User: The target is a helix-turn-helix domain-containing protein from Enterobacterales.

Target sequence: MNEQVIKLPPVLITREKVQQLLGGMSRTTFWRRKKQWAKEGKPFPSPAPGTNPINGGEQYRFSDVMRFFRDHGFIDDTQADI

Starting binder: MKPEDLSKKQLEESIEYIDEGIEASGRNAIKNFRKFMENRKKKDKKATEMYELRFMINRFLSEYGKELKAIHEKVLAQ

A model of the two together, with the target as the first chain:
């Protein structure tokens, strides 16, 4: 993995980063949870427009993931988007 | 907006904003950890799992916010 001297705030995050934010959730568990959340009517967001899951896996807008967290009550409505 | 594109004042404002997020996530992690413990004592497995997840999300968001803060502070020092 390439390390950068200065990291930029992400507009996009990978599925792997999402799994880390969810406490290190496995790929299988994440897939299962996505199905469960969809059944609950609050699905995990679609991949960001213009990302190509075939060539590098899914990427998501960080703001969409944060909104998802808010919609499920995982974070406070007043927490900052970072 | 990339940290390198920000003025010194904008960088300082962004750091303050990130700090607010770190603090909120930290408070929520503590709150959800307490709820996790309460529901574990009651042997409510569904609630225990839910509060554990909320705790983990908020803890890792606080850690992530600290990473973002460090990036902005590096740029500010240049």
């Amino acid at each position: 993995m390439n390390e950068q001297v200065i990291k930029l705030p992400p507009v996009l995050i990978t599925r792997e980063k999402v799994q880390q934010l969810l406490g290190g959730m496995s790929r299988t568990t994440f897939w299962r949870r996505k199905k469960q959340w969809a059944k609950e009517g609050k699905p995990f967001p679609s991949p960001a427009p213009g990302t190509n899951p075939i060539n590098g896996g899914e990427q998501y807008r960080f703001s969409d993931v944060m909104r998802f967290f808010r919609d499920h009550g995982f974070i406070d409505d007043t927490q900052a988007d970072i | 907006m990339k940290p390198e594109d920000l003025s010194k004042k904008q960088l300082e404002e962004s750091i303050e904003y990130i700090d607010e997020g770190i603090e909120a996530s930290g408070r929520n992690a503590i709150k959800n950890f307490r709820k996790f413990m309460e529901n574990r004592k009651k042997k409510d497995k569904k609630a225990t799992e839910m509060y554990e997840l909320r705790f983990m999300i908020n803890r890792f968001l606080s850690e992530y916010g600290k990473e973002l803060k460090a990036i902005h502070e590096k740029v500010l020092a240049q």

Model: Nothing here is measured; all structures and effects on binding are computed predictions.

User: The first trial edits the binder from L to S at position 61 and L to M at position 68. Is binding up, down or flat?

Model: Down, by prediction. Binder L61, on the second helix, rests against target L21, F62 and M66, while binder L68 has no stable contact. The variant cannot be placed reliably. Serine probably suits that greasy patch poorly, though the edits are not separated. The start remains the current lead.

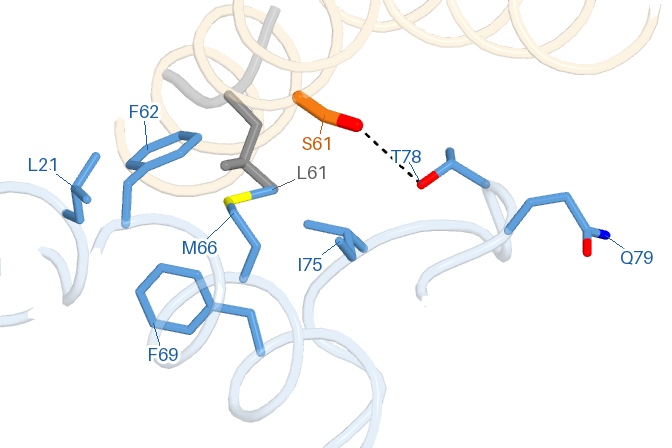
L to S at position 61 near target L21, F62 and M66, with the old side chain gray, the new orange and target residues blue. These views use one predicted model apiece and draw its polar contacts as dashes; some don't hold up in repeat predictions, and the text doesn't count them.

User: How would you classify N to L at position 28 with I to V at position 57?

Model: As affinity-reducing, in the model. Binder N28, on the first helix, hydrogen-bonds to target Q79, and binder I57 meets target L22, F69 and F74. Leucine cannot make that bond and valine is shorter, but there is no dependable structure to show what matters.

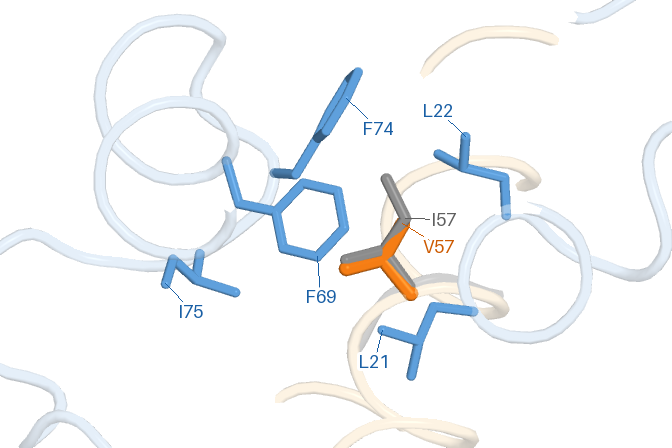
I to V at position 57, beside target L22, F69 and F74.

User: Does I to A at position 57 with I to G at position 71 give a stronger or weaker binder?

Model: Neither; it is predicted to be about on par, so the current lead stays. Alanine keeps target F69 and F74 but loses L22, and binder position 71 has no lasting contact either way. The binder shifts, its M56 reaching target L22 and its F60 reaching target I13 and F62, which may compensate.

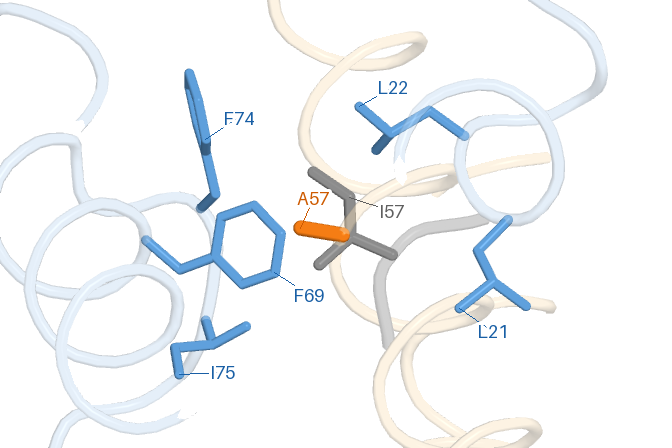
I to A at position 57, beside target L22, F69 and F74.

User: Rate N to K at position 28 with I to L at position 57.

Model: Most likely harmful, the prediction says. The bond to target Q79 and the fit against target L22, F69 and F74 are again at stake. Leucine matches isoleucine in size and branches differently, but the modelled complex is too uncertain to explain the drop.

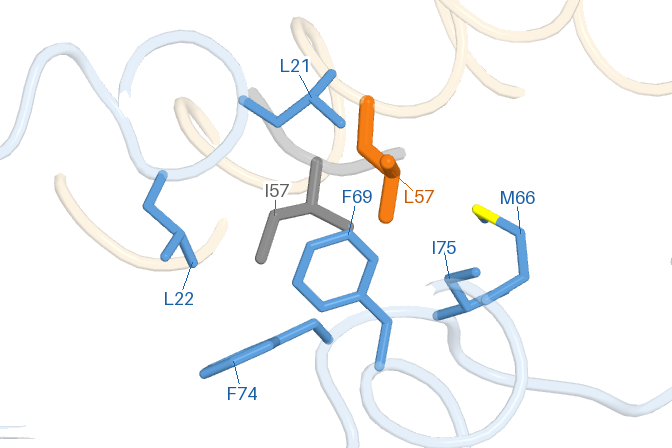
I to L at position 57, beside target L22, F69 and F74.

User: What is your verdict on E to D at position 13 with G to Y at position 65?

Model: Favourable; predicted binding rises sharply, and this becomes the current lead. Neither original residue holds the target steadily. The binder repositions, with its Y65 against target F62 and its D13 just grazing target K7. Ring-on-ring packing plausibly helps, as may replacing a flexible glycine within a helix, but neither edit is tested alone.

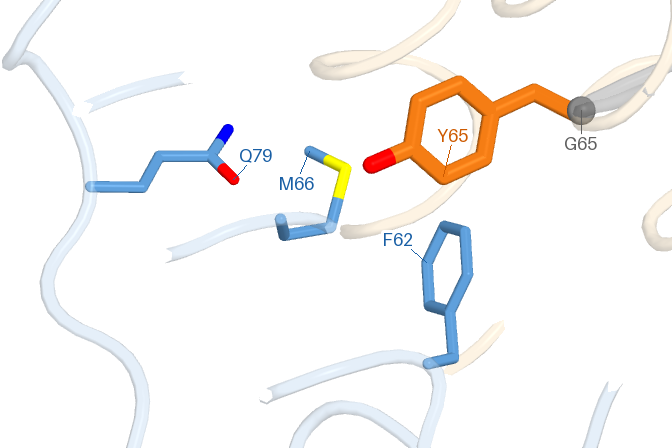
G to Y at position 65 near target F62 and M66, with the old binder laid onto the new pose.

User: True or false: Y to S at position 17 with R to Q at position 54 binds less tightly than the current lead.

Model: True, far less tightly in the model. Binder Y17 lies against target K7 and L8, whereas serine only brushes target A80 and I82. Glutamine keeps arginine's contact with target F74 but loses its hydrogen bond to the backbone of target G73. Binder I18 also leaves target L8, and new hydrogen bonds elsewhere apparently cannot make up the losses.

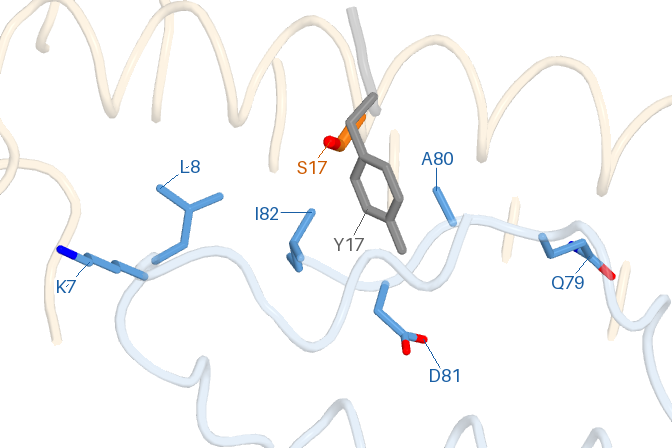
Y to S at position 17, with target K7, L8, A80 and I82.

User: Up, down or flat after F to N at position 60?

Model: Up, as computed, making this the current lead. Phenylalanine lies over target Q20, L21 and G23. Asparagine still touches target L21 and hydrogen-bonds to the backbone of Q20 and L21, while binder N28 regains its bond to target Q79. This stretch of exposed backbone seems to prefer a polar partner to a ring.

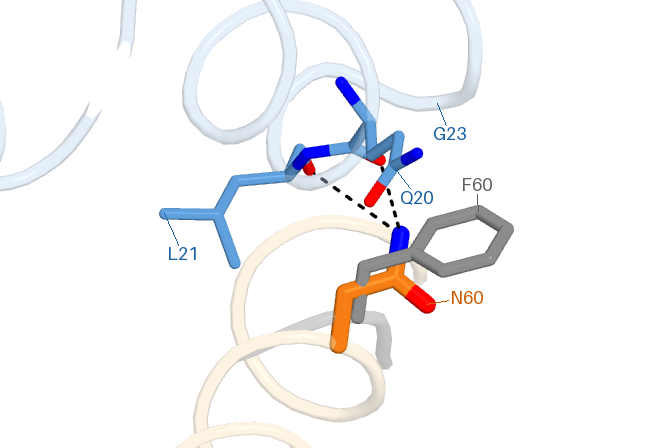
F to N at position 60, beside target Q20, L21 and G23.

User: Classify K to L at position 31 with I to F at position 57.

Model: Affinity-enhancing, by prediction, and both edits join the current lead. Leucine gives up lysine's salt bridge to target D76. Phenylalanine keeps target F69 and F74, trades L22 for L21 and I75, and makes a backbone-to-backbone hydrogen bond with L21. As the binder shifts, its Y17, L53 and R54 gain target P9, L22 and H72 respectively, though its L61 and Y64 leave target F62. The ring may fill the hydrophobic patch better, but the gain belongs to the pair.

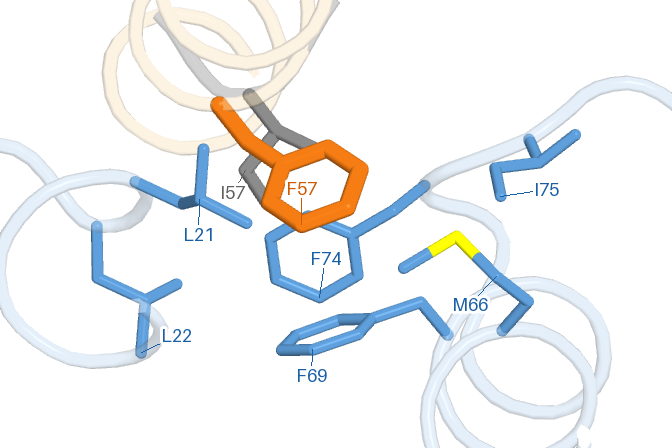
I to F at position 57, among target L21, F69, F74 and I75.

User: Stronger or weaker with R to E at position 27 and Y to L at position 65?

Model: Weaker, the model predicts. Binder position 27 has no steady partner before or after. Leucine still meets target F62, but the binder moves and its Y17 loses target P9. An aromatic ring may fit better at 65, although the charge reversal could also matter.

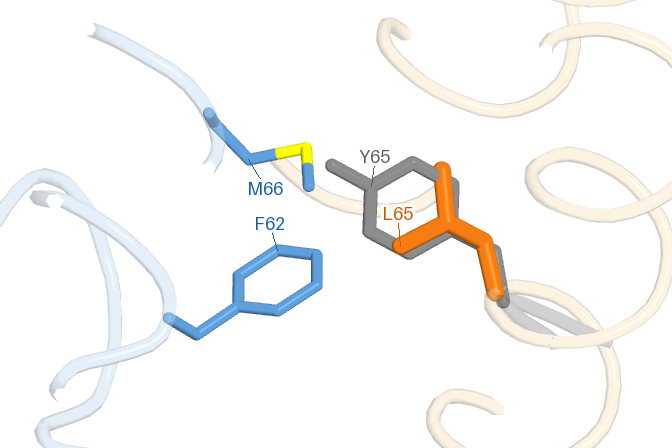
Y to L at position 65, beside target F62 and M66.

User: How do you rate G to E at position 21 with L to H at position 53?

Model: Very harmful to expected binding. Binder position 21 stays without a firm contact, while histidine loses leucine's hold on target L22 and F74. Binder M56 also leaves target G23, and binder N60 loses its bond to target L21. A polar ring probably suits this oily spot poorly, though the glutamate may contribute.

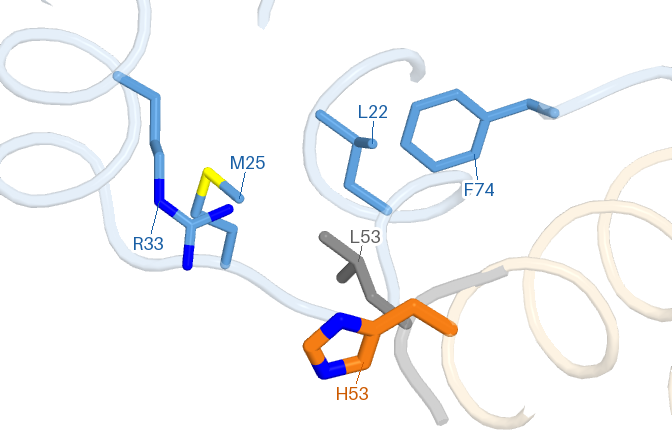
L to H at position 53, with target L22, R33 and F74.

User: Your verdict on S to A at position 14 with A to K at position 24?

Model: Neutral; predicted binding is flat, and neither edit is kept. Alanine replaces serine's hydrogen bond to the backbone of target L8 with nonpolar contact on the same residue, perhaps an even exchange. Lysine only skims target D77.

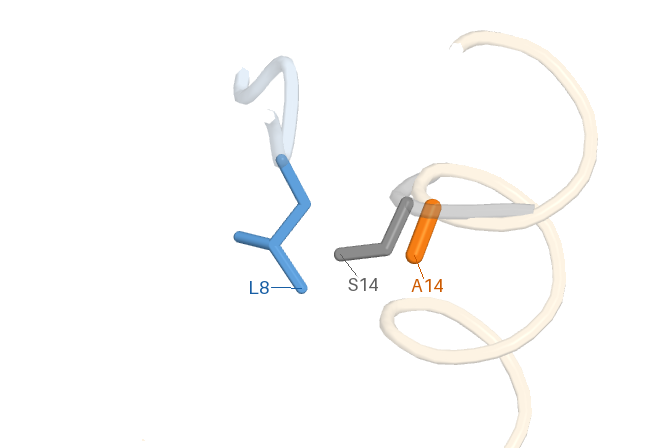
S to A at position 14, beside target L8.

User: True or false: L to F at position 53 loosens binding relative to the current lead.

Model: True, and the predicted loss is large. Phenylalanine still touches target L22 and F74, but the binder shifts: its R54 loses target H72 and F74, and its Y17 loses target P9. The ring seems to fit only at the expense of other contacts.

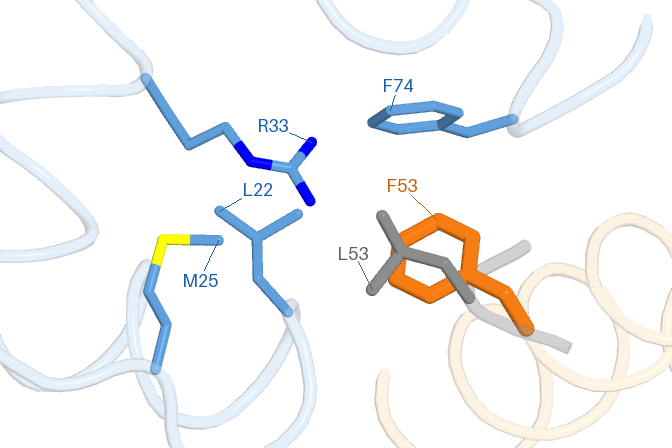
L to F at position 53, with target L22, M25 and F74.

User: Is binding up, down or flat with L to V at position 53?

Model: Far down, in the prediction. Valine reaches target F74 but not L22, and binder M56 slips off target G23. With both larger and smaller hydrophobic residues faring badly, leucine's particular shape appears to matter.

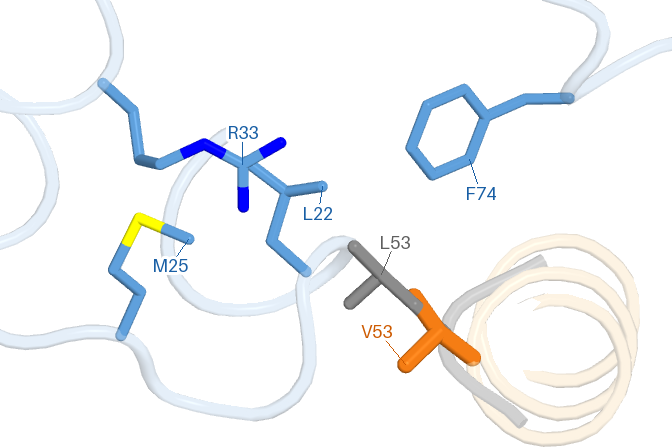
L to V at position 53, with target L22, M25 and F74.

User: Classify L to I at position 6 with A to M at position 24.

Model: Neutral for computed affinity, so the current lead stands. Binder position 6, in a loop, loses a faint touch on target L8. Methionine reaches target I75 and D77, which alanine does not, and binder N28 bonds to the backbone of target D76. These added contacts bring no evident benefit.

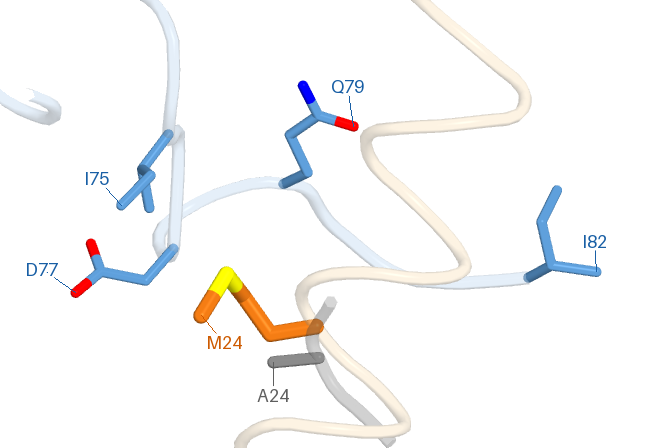
A to M at position 24, beside target I75 and D77.

User: Is Y to E at position 64 stronger or weaker than the current lead?

Model: Weaker, as modelled. Tyrosine leans on target K17; glutamate keeps that contact and adds a salt bridge, so the contacts do not explain the drop. Possibly the bridge fails to repay the cost of drawing a charge partly out of water.

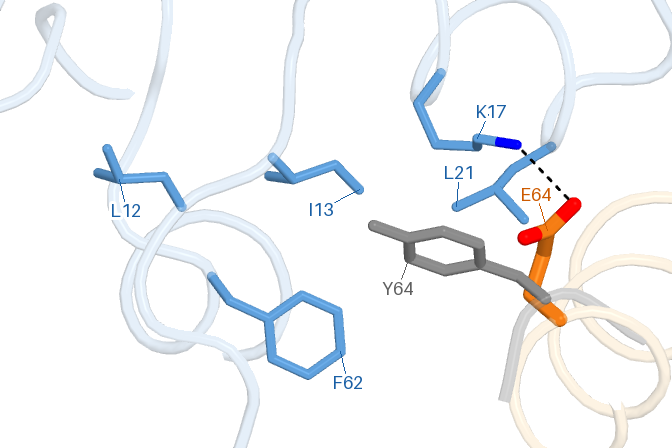
Y to E at position 64, near target I13, K17 and F62.

User: Rate Y to E at position 17 with R to N at position 54.

Model: Most likely very harmful, by prediction. Binder Y17 spreads over target L8, P9, P10 and F62, whereas glutamate hardly reaches target K7 and L8. Asparagine retains target G73 and F74 but loses arginine's backbone bond to H72. Losing the broad ring contact is a plausible cause, though both edits may count.

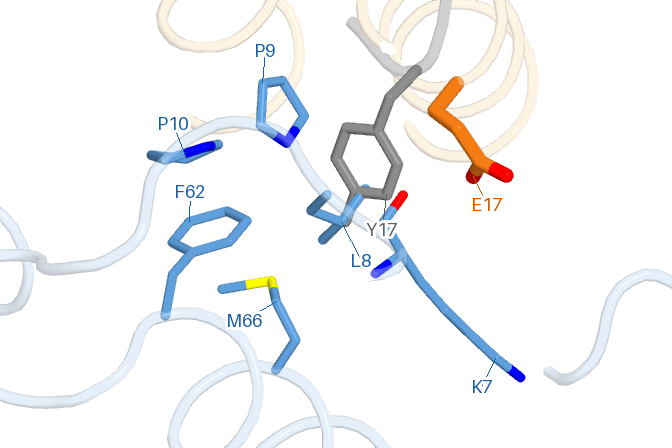
Y to E at position 17, with target L8, P9, P10 and F62.

User: What verdict for N to L at position 28 with N to G at position 60?

Model: Unfavourable; modelled binding goes down. Leucine settles against target I75 and Q79, which asparagine only brushes. Glycine, however, loses the hydrogen bonds to target Q20 and L21, and binder L61 leaves target L21. That fits a useful role for binder N60 without isolating it.

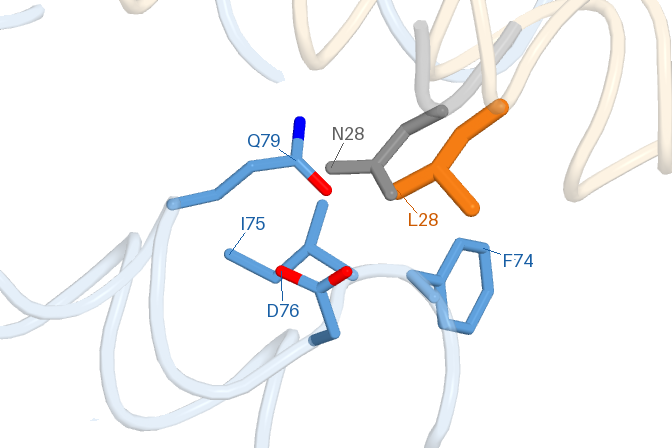
N to L at position 28, near target I75, D76 and Q79.

User: True or false: L to R at position 53 binds less tightly than the current lead.

Model: True, much less tightly by prediction. Leucine's packing against target L22 and F74 disappears, and arginine brings its positive charge close to target R33. Repulsion probably compounds the lost hydrophobic fit.

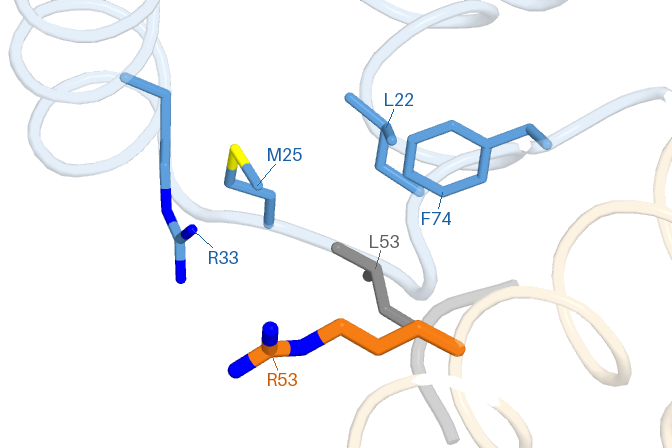
L to R at position 53, with target L22, R33 and F74.

User: Up, down or flat after E to Y at position 20 and G to Q at position 21?

Model: Flat, in the model, so neither is kept. Tyrosine gives up glutamate's salt bridge to target K7 and just grazes target Q79, while binder position 21 still lacks a stable partner. The bridge may be dispensable, or offset by binder Y64 reaching target F62.

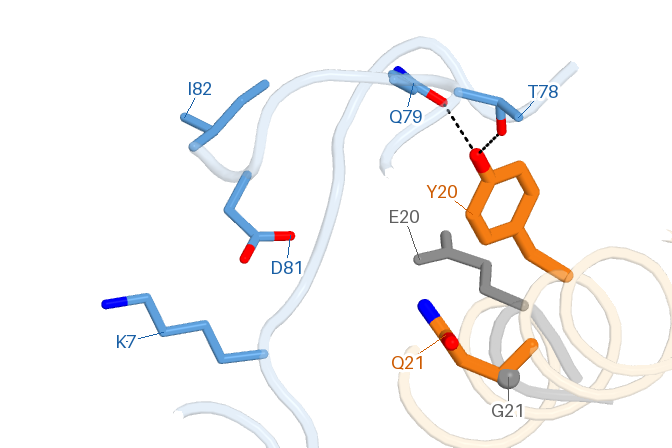
E to Y at position 20 and G to Q at position 21, with target K7 and Q79.

User: Which design is best overall?

Model: The current lead, predicted to bind far better than the start. It carries E to D at position 13, K to L at position 31, I to F at position 57, F to N at position 60 and G to Y at position 65.

Its sequence: MKPEDLSKKQLEDSIEYIDEGIEASGRNAILNFRKFMENRKKKDKKATEMYELRFMFNRNLSEYYKELKAIHEKVLAQ

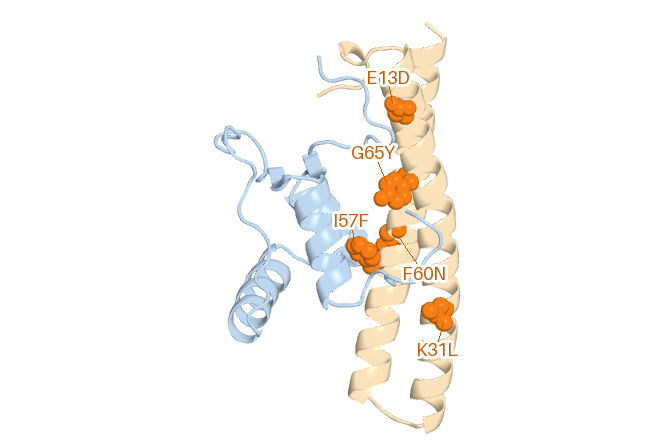
The whole final complex, target pale blue and binder pale orange, with side chains that differ from the start as orange spheres.

User: What does this target want from a binder?

Model: The predictions favour a second helix that lays well-fitted hydrophobic side chains on the target: binder L53 on target L22 and F74, binder F57 among target L21, F69, F74 and I75, binder L61 on target L21 and M66, and binder Y65 on target F62. Alongside these, they favour hydrogen bonds to the target's backbone from binder N60 and R54, and tyrosines at binder positions 64 and 17, against target K17 and the target's L8 to P10 loop respectively. Single edits support the choices at binder positions 53, 60 and 64; the rest are inferred from pairs.

They argue most strongly against replacing binder L53, whether with something bulkier, shorter or positively charged near target R33. They also disfavour glutamate at binder position 64 and editing binder Y17 and R54 together to smaller polar residues. An added contact or salt bridge does not by itself promise tighter predicted binding.